# Fitting a minibinder to a bacterial ester cyclase

The site on this bacterial ester cyclase mixes greasy side chains with polar groups and loop backbone. That poses a chemical problem: a binder gains by covering hydrophobic surface, but pays for every polar group it strips of water without supplying a new partner.

The target sequence: MQDLLELNKAVVRRFNYEVLQDGNLDSFAEIMHPEFINRTAPPTADNGAQGMINTVKNVLHQAFPGLKVDILEQIAEGDLVSSRKTITGKHTGNLLGIPPTGLDIKIDVMDMVRLKDGQYLEHWGLNTIPLIIAQLKDAAERMAAEK

The starting design, a helical minibinder of 94 residues: MKKEEVKEKVENLGSNLNLAQQYVEEPEELREFMLADIREVKEDIKNSELSEEDKEEFKENMDELIKIVSEAEKFPDEVFKELMKIIKEVLDSI

In silico complex, binder last:
Amino acid sequence: MQDLLELNKAVVRRFNYEVLQDGNLDSFAEIMHPEFINRTAPPTADNGAQGMINTVKNVLHQAFPGLKVDILEQIAEGDLVSSRKTITGKHTGNLLGIPPTGLDIKIDVMDMVRLKDGQYLEHWGLNTIPLIIAQLKDAAERMAAEK
Amino acid sequence: MKKEEVKEKVENLGSNLNLAQQYVEEPEELREFMLADIREVKEDIKNSELSEEDKEEFKENMDELIKIVSEAEKFPDEVFKELMKIIKEVLDSI
């Protein structure tokens, strides 16, 4: 039981550093269970593994190339791992139509993963991306007005 | 822009619209984000290596998305189902 908790925490750490931070698709394929579901995805979104990696690759890495993930705390019980983490980077790419501002960003994230056989089965997440979007939009508008 | 790059742009549009749905709460901010993305993809299609027939068809699909987003008062899940249906039709045709 204690060994399972530590193994599950290690899988979540591997996802965060190798996949979310570094974009390693081989690691992603090994970590994701075939039946994975992102339970906090919108109803019309691809809530499977492909939807998750598309967001990581085509949104986060596009807007914040070279982003860094830091896991601040992890708690595990049963088949669940919860993480408090940050994503930091610099806004050097397009984000939902917002042109690059060059500003440093910090996204706070709380998520929970259910694992099965050492693979991601379910995910729930909350984060401050909406706050960051609002801040970057305001900054981009002020920069455009000051030309 | 090659066919595969256009397909990636349209896939990203679907992902970006769902991201905006998830993270942008105010309807007018959500509208602004979605229209900007859709218009960018429409321009990418125009400047692509697709056939002129495909460009016209997919431009019409983008115009349909723009119309729905522009005219909707709010953006409940049913509106997003309609948007995603149109995006899927484009992806299946590419």

All structures and binding outcomes here are computed predictions, not measurements. The starting design has no reliable placement on the target. Each variant is made from, and compared with, the best design so far, called the template.

## Gln21Met and Glu40Asn

These replacements fall in the binder's first and second helices, where no contacts can yet be assigned. The variant underperforms in silico. It also lacks a reliable placement, so contacts cannot explain the drop.

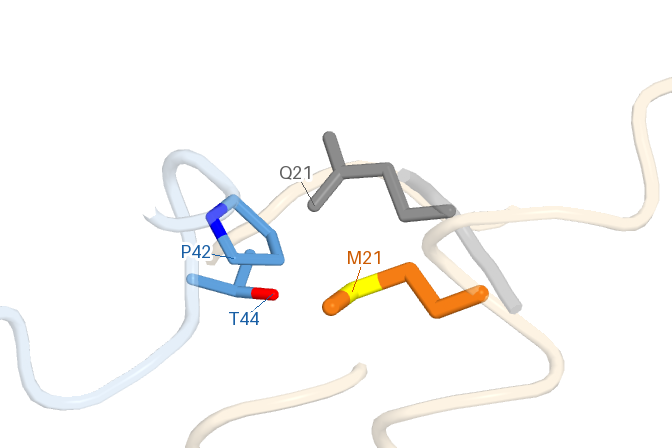
Gln21Met is shown with target Pro42 and Thr44, with the old side chain in gray, the new one in orange and target residues in blue. The close-ups each come from a single predicted structure, whose polar contacts are dashed; the discussion ignores those that don't recur across predictions.

## Asn16Leu and Leu19Phe

Both positions lie in helix 1, again without defined contacts. Computed binding goes up sharply, and this variant becomes the template. The binder now settles into place, with Phe19 against target Thr55, Val59, Leu96 and Ile129, while Leu16 only grazes target Asn58, Val59 and Leu96. The aromatic ring plausibly fills a hydrophobic hollow, though neither replacement is tested alone.

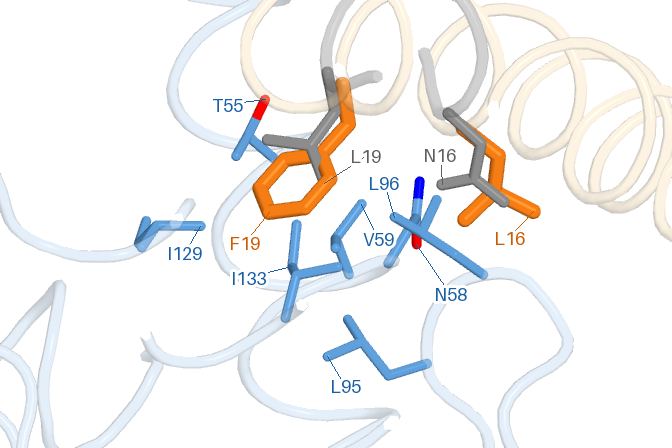
Leu19Phe and Asn16Leu appear with target Thr55, Asn58, Val59, Leu96 and Ile129.

## Leu16Tyr, Glu32Trp, Asp37Leu and Met84Gly

In helix 2, Glu32 forms a salt bridge with target Lys137. Leu16 and Asp37 both brush target Leu96 and nearby residues, and Met84 in helix 4 skims target Thr44. The set is predicted to be very harmful. The binder loses its defined position, perhaps through added bulk, the missing salt bridge or a helix loosened by glycine.

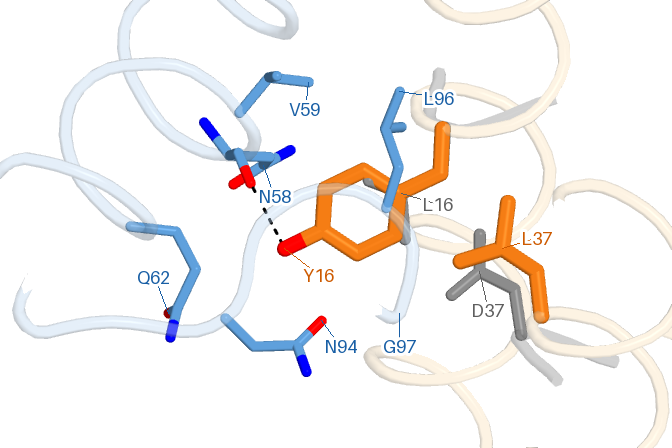
Leu16Tyr and Asp37Leu are drawn with target Asn58, Val59, Leu96 and Gly97.

## Phe19Tyr and Tyr23Trp

Phe19 occupies the hydrophobic patch, while Tyr23, a turn along helix 1, hydrogen-bonds to target Asn127 and rests on Ile129 and Pro130. This variant is expected to be a weaker binder. Tyr19 keeps target Thr55 but trades Val59, Leu96 and Ile129 for Pro42. Trp23 reaches target Val59 and Ile133 but makes no bond to Asn127, and binder Gln21 loses its contacts. The larger rings may be unsettling a snug fit.

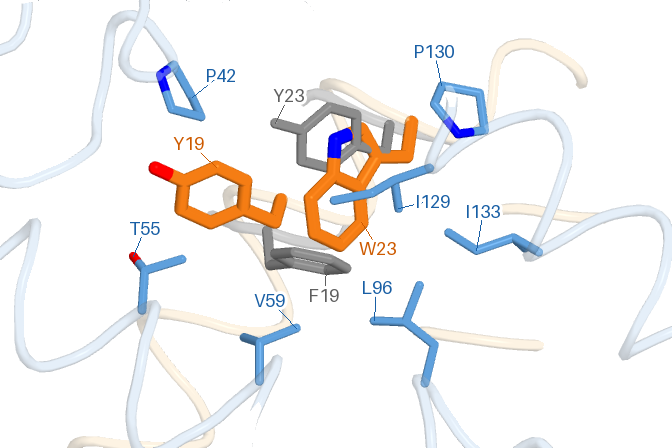
Tyr23Trp and Phe19Tyr are shown among target Pro42, Thr55, Val59, Ile129 and Pro130.

## Gln21Glu and Phe33Met

Gln21 lies against target Pro42 and hydrogen-bonds to Thr44. In helix 2, Phe33 meets target Leu96, Ile98, Ile133 and Lys137. The pair is predicted to be helpful and is carried forward. Both new residues keep the same partners, so the contacts leave the gain unexplained, although flexible methionine might fit more comfortably.

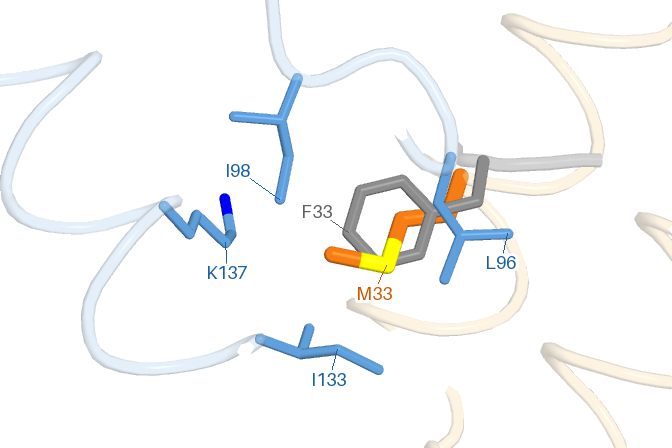
Phe33Met appears with target Leu96, Ile98, Ile133 and Lys137.

## Leu16Ala, Glu32Lys, Asp77Pro and Lys81Glu

In this template, Leu16 contacts target Val59 and Glu32 pairs with target Lys137. From helix 4, Asp77 rests on target Pro43 and Lys81 grazes target Thr44. Computed binding goes down. Ala16 makes only faint contact and Lys32 has no lasting partner, while the helix 4 contacts persist. Swapping an attractive charge for a repulsive one probably contributes.

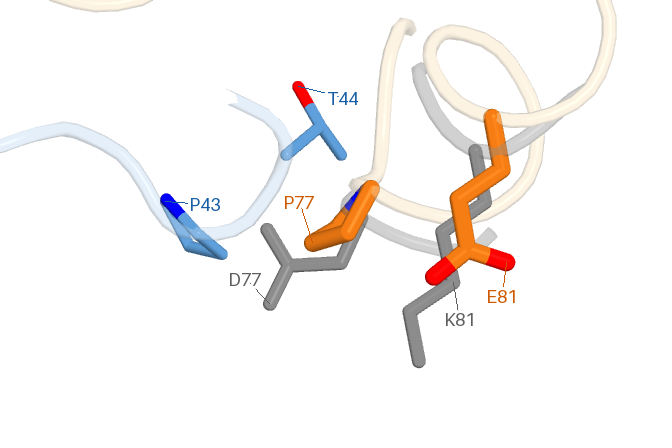
Asp77Pro and Lys81Glu are drawn beside target Pro43 and Thr44.

## Glu8Gln and Asp37Thr

Glu8 in helix 1 has no consistent partner, and Asp37 leans on target Leu96. The variant outperforms in silico and becomes the template. Gln8 lightly touches target Asn58, and Thr37 skims target Leu96 and Gly97. Elsewhere, binder Leu16 gains contact with Leu96 and binder Glu40 bonds to target Asn94. Shedding negative charge may ease the approach to this uncharged surface.

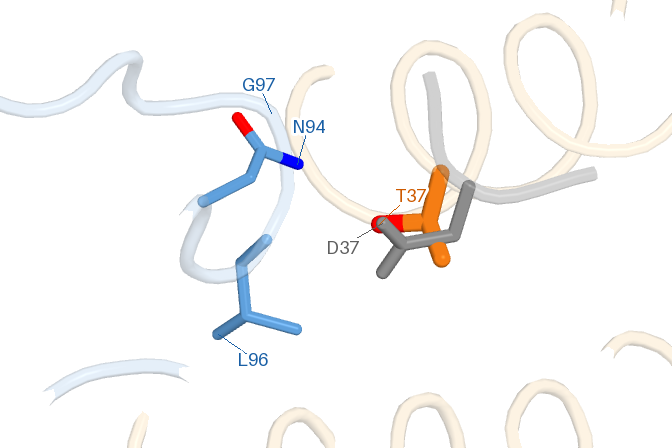
Asp37Thr is shown with target Asn94, Leu96 and Gly97.

## Asn18Ile and Glu32Gln

Asn18 in helix 1 hydrogen-bonds to target Thr44 and touches Ala45. Glu32 pairs with target Lys137 but also sits near target Glu141. Together the replacements are predicted to be harmless, and the template stays. Ile18 lies against target Pro42 and Ala45, while Gln32 has no steady partner. Both may be even trades: packing replaces a hydrogen bond, and a repulsion disappears along with an attraction.

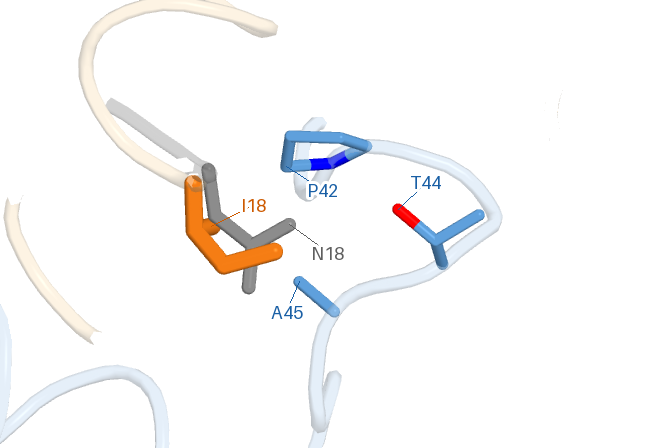
Asn18Ile appears with target Pro42, Thr44 and Ala45.

## Glu4Lys, Leu16Asn, Leu30Met and Glu40Asn

Leu16 sits against target Val59 and Leu96, and Glu40 hydrogen-bonds to target Asn94. Glu4 in helix 1 and Leu30 in helix 2 make no lasting target contact. Computed binding goes up, and all four replacements enter the template.

The restored Asn16 hydrogen-bonds to the backbone of target Leu96, and binder Phe19 now also reaches target Leu95. Asn40 only brushes target Asn94 and Gly97, while Lys4 and Met30 remain without partners. Satisfying the loop backbone is a plausible source of the gain. Leucine proves dispensable at position 16, hinting that Phe19 matters more in their earlier pairing.

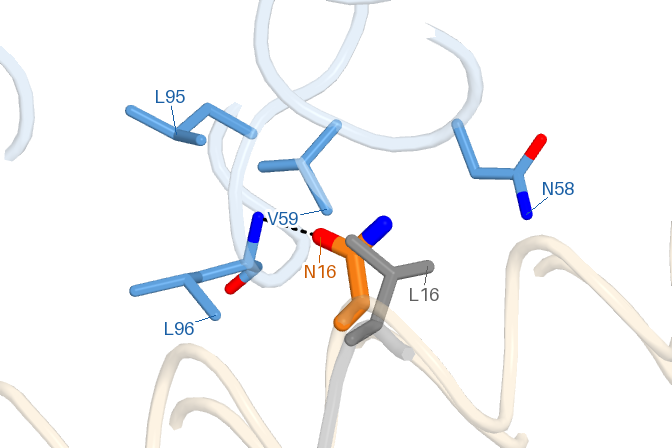
Leu16Asn is drawn with target Asn58, Val59, Leu95 and Leu96.

## Glu11Lys and Met84Asn

Glu11 in helix 1 grazes target Asn58, and Met84 grazes target Thr44. Computed binding is about the same, so neither replacement is kept. Lys11 remains peripheral. Asn84 hydrogen-bonds to the side chain and backbone of Thr44, but binder Asn18 loses its own bond to that residue, which may cancel the benefit.

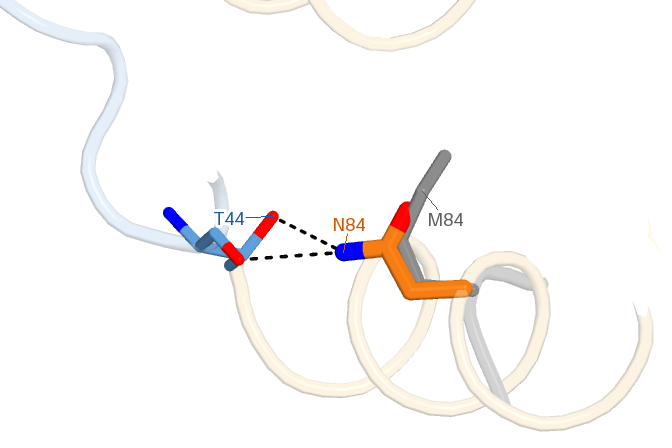
Met84Asn is shown beside target Thr44.

## Val24Leu and Glu89Lys

Val24, in the loop after helix 1, lightly touches target Leu96 and Ile133, while Glu89 in helix 4 has no regular partner. In silico, the variant ties with the template, which stays. Leu24 settles on Ile133, binder Thr37 bonds to the Leu96 backbone, and Lys89 remains unengaged. The added contacts bring no evident benefit.

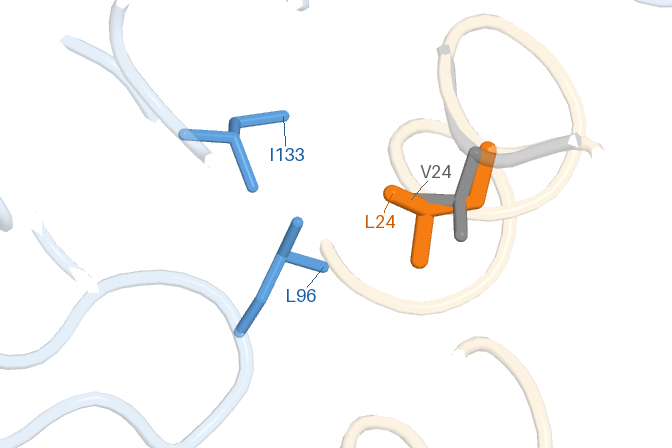
Val24Leu appears with target Leu96 and Ile133.

## Lys3Arg and Ile87Val

Neither Lys3 in helix 1 nor Ile87 in helix 4 consistently touches the target. The pair is predicted to be harmless but is not adopted. The new residues also stay off the interface, which probably explains why these conservative replacements matter so little.

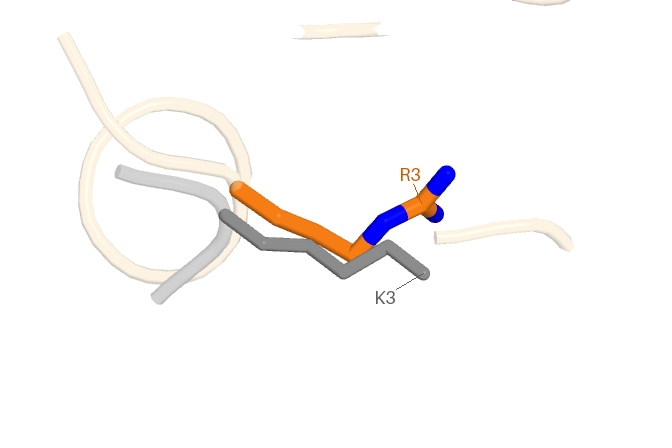
Lys3Arg is shown with no target residue close enough to draw.

## Asn12Ile, Asn16Ala, Asn18Gly and Met33Tyr

Along helix 1, the three asparagines meet target Asn58, the Leu96 backbone and Thr44, respectively. Met33 nestles against target Leu96, Ile133 and Lys137. The result is expected to be a far weaker binder. No dependable placement remains, and lost hydrogen bonds, a glycine within the helix and a bulkier residue 33 could each contribute.

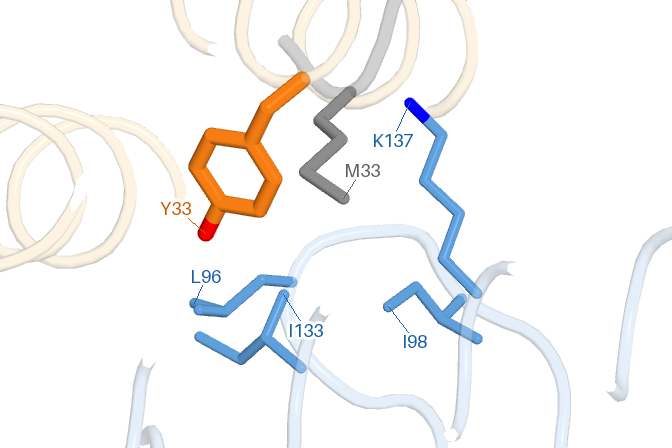
Met33Tyr is drawn with target Leu96, Ile98, Ile133 and Lys137.

## Tyr23His and Met33Phe

Tyr23 supplies the hydrogen bond to target Asn127, and Met33 spans target Leu96, Ile133 and Lys137. Computed binding goes down steeply. His23 retains target Ile129 and Pro130 but loses Asn127, while Phe33 touches target Ile98 and Lys137. Since earlier templates accommodate Phe33, histidine's shorter reach is the likelier cause, though it is not isolated.

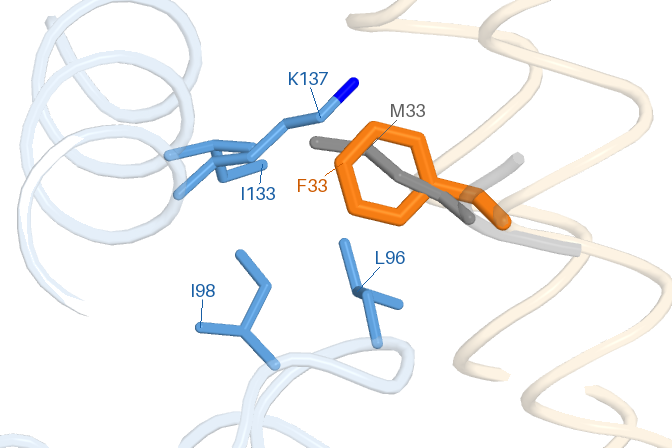
Met33Phe appears among target Leu96, Ile98, Ile133 and Lys137.

## Gln8His, Asn18Leu, Met33Val and Phe80Asn

Gln8 and Asn18 hydrogen-bond to target Asn58 and Thr44, respectively. Met33 covers target Leu96 and Ile133, and Phe80 in helix 4 rests on Thr44. This variant underperforms badly in silico and has no settled position. Valine may be too short, and losing Phe80 may disturb the binder's fold. Position 18 is less suspect, given its earlier tolerance of isoleucine.

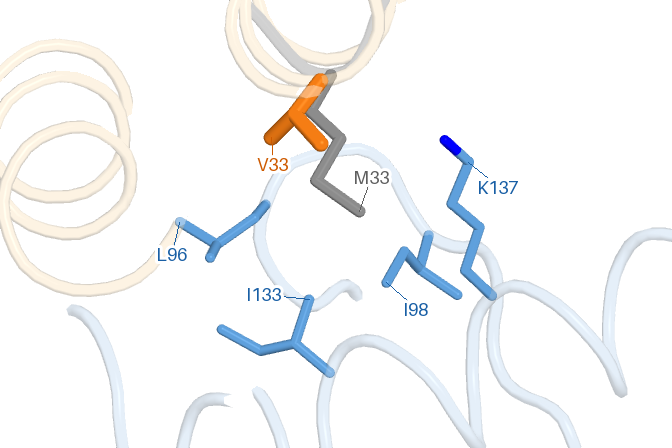
Met33Val is shown with target Leu96, Ile98, Ile133 and Lys137.

## Asn12Tyr and Glu29Ala

Asn12 lies against target Asn58, and Glu29 in helix 2 against target Lys137. The pair is predicted to be strongly harmful. The binder shifts, with Tyr12 touching target Ile75 and hydrogen-bonding to Ser82, while Ala29 has no stable contact. Binder Gln8 and Asn16 lose their hydrogen bonds. The large ring may not fit the original arrangement.

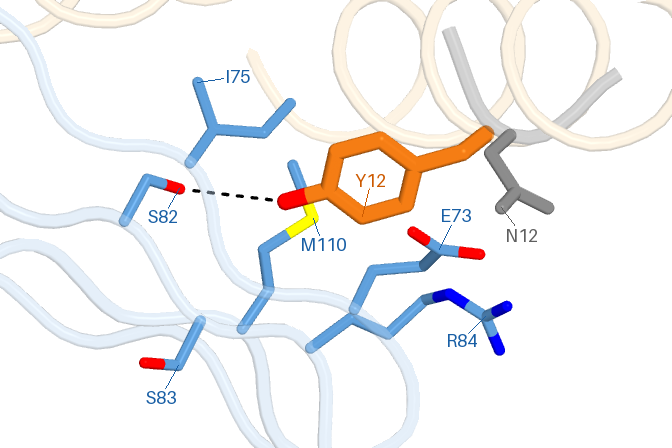
Asn12Tyr is shown with the old binder laid onto the new pose, near target Glu73, Ile75, Ser82 and Arg84.

## Asn16Tyr and Asn18Trp

Asn16 bonds to the backbone of target Leu96, and Asn18 to target Thr44. Computed binding falls sharply, and the binder can no longer be placed reliably. Large aromatics probably crowd places where small amides reach the target's loops.

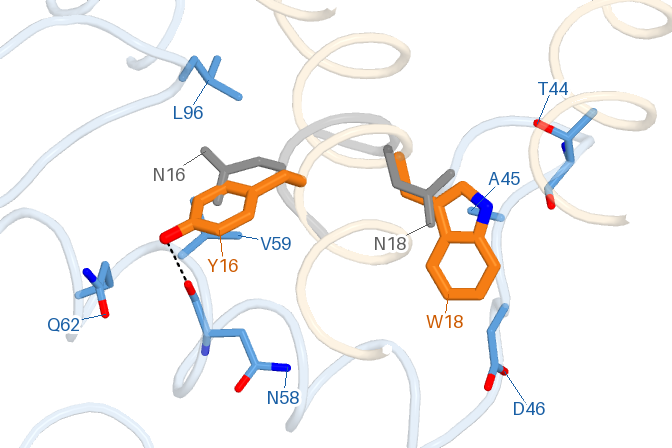
Asn16Tyr and Asn18Trp appear with target Thr44, Ala45, Asn58, Val59 and Leu96.

## The resulting design

The best design overall is the template formed by Glu4Lys, Leu16Asn, Leu30Met and Glu40Asn: MKKKEVKQKVENLGSNLNFAEQYVEEPEEMREMMLATIRNVKEDIKNSELSEEDKEEFKENMDELIKIVSEAEKFPDEVFKELMKIIKEVLDSI

It also carries Glu8Gln, Leu19Phe, Gln21Glu, Phe33Met and Asp37Thr, with position 16 back at its original asparagine. Its interface is confidently modelled, and it is expected to be a far stronger binder than the start.

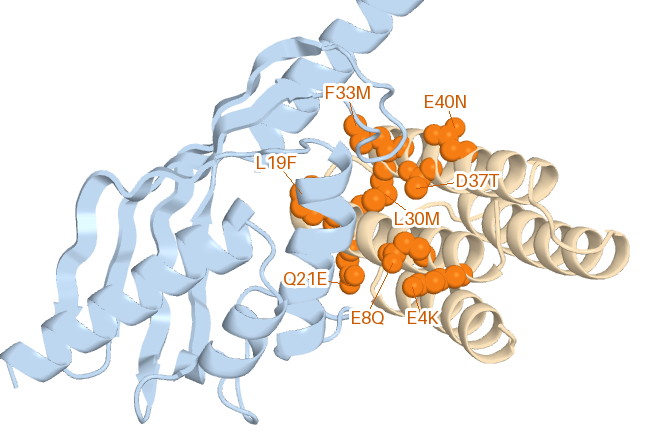
The final complex shows the target in pale blue and the binder in pale orange, with side chains that differ from the start as orange spheres.

## What this target wants from a binder

The predictions favor a hydrophobic center. Binder Phe19 sits among target Val59, Leu60, Leu95, Leu96 and Ile129, while Tyr23 combines ring packing with a hydrogen bond to target Asn127. Position 33 suits a sizeable nonpolar side chain, such as methionine, against target Leu96 and Ile133.

Around that center, they favor modestly sized polar residues. Binder Asn16 and Thr37 bond to the target backbone at Leu96 and Gly97, binder Gln8 and Ser15 to target Asn58, and binder Asn18 and Glu21 to target Thr44. Position 32 appears to accept glutamate or glutamine.

Because replacements come in groups, the warnings are inferences. The predictions argue against bulky aromatics at binder positions 12, 16 and 18, different rings at 19 and 23, lysine or tryptophan at 32, and valine or tyrosine at 33.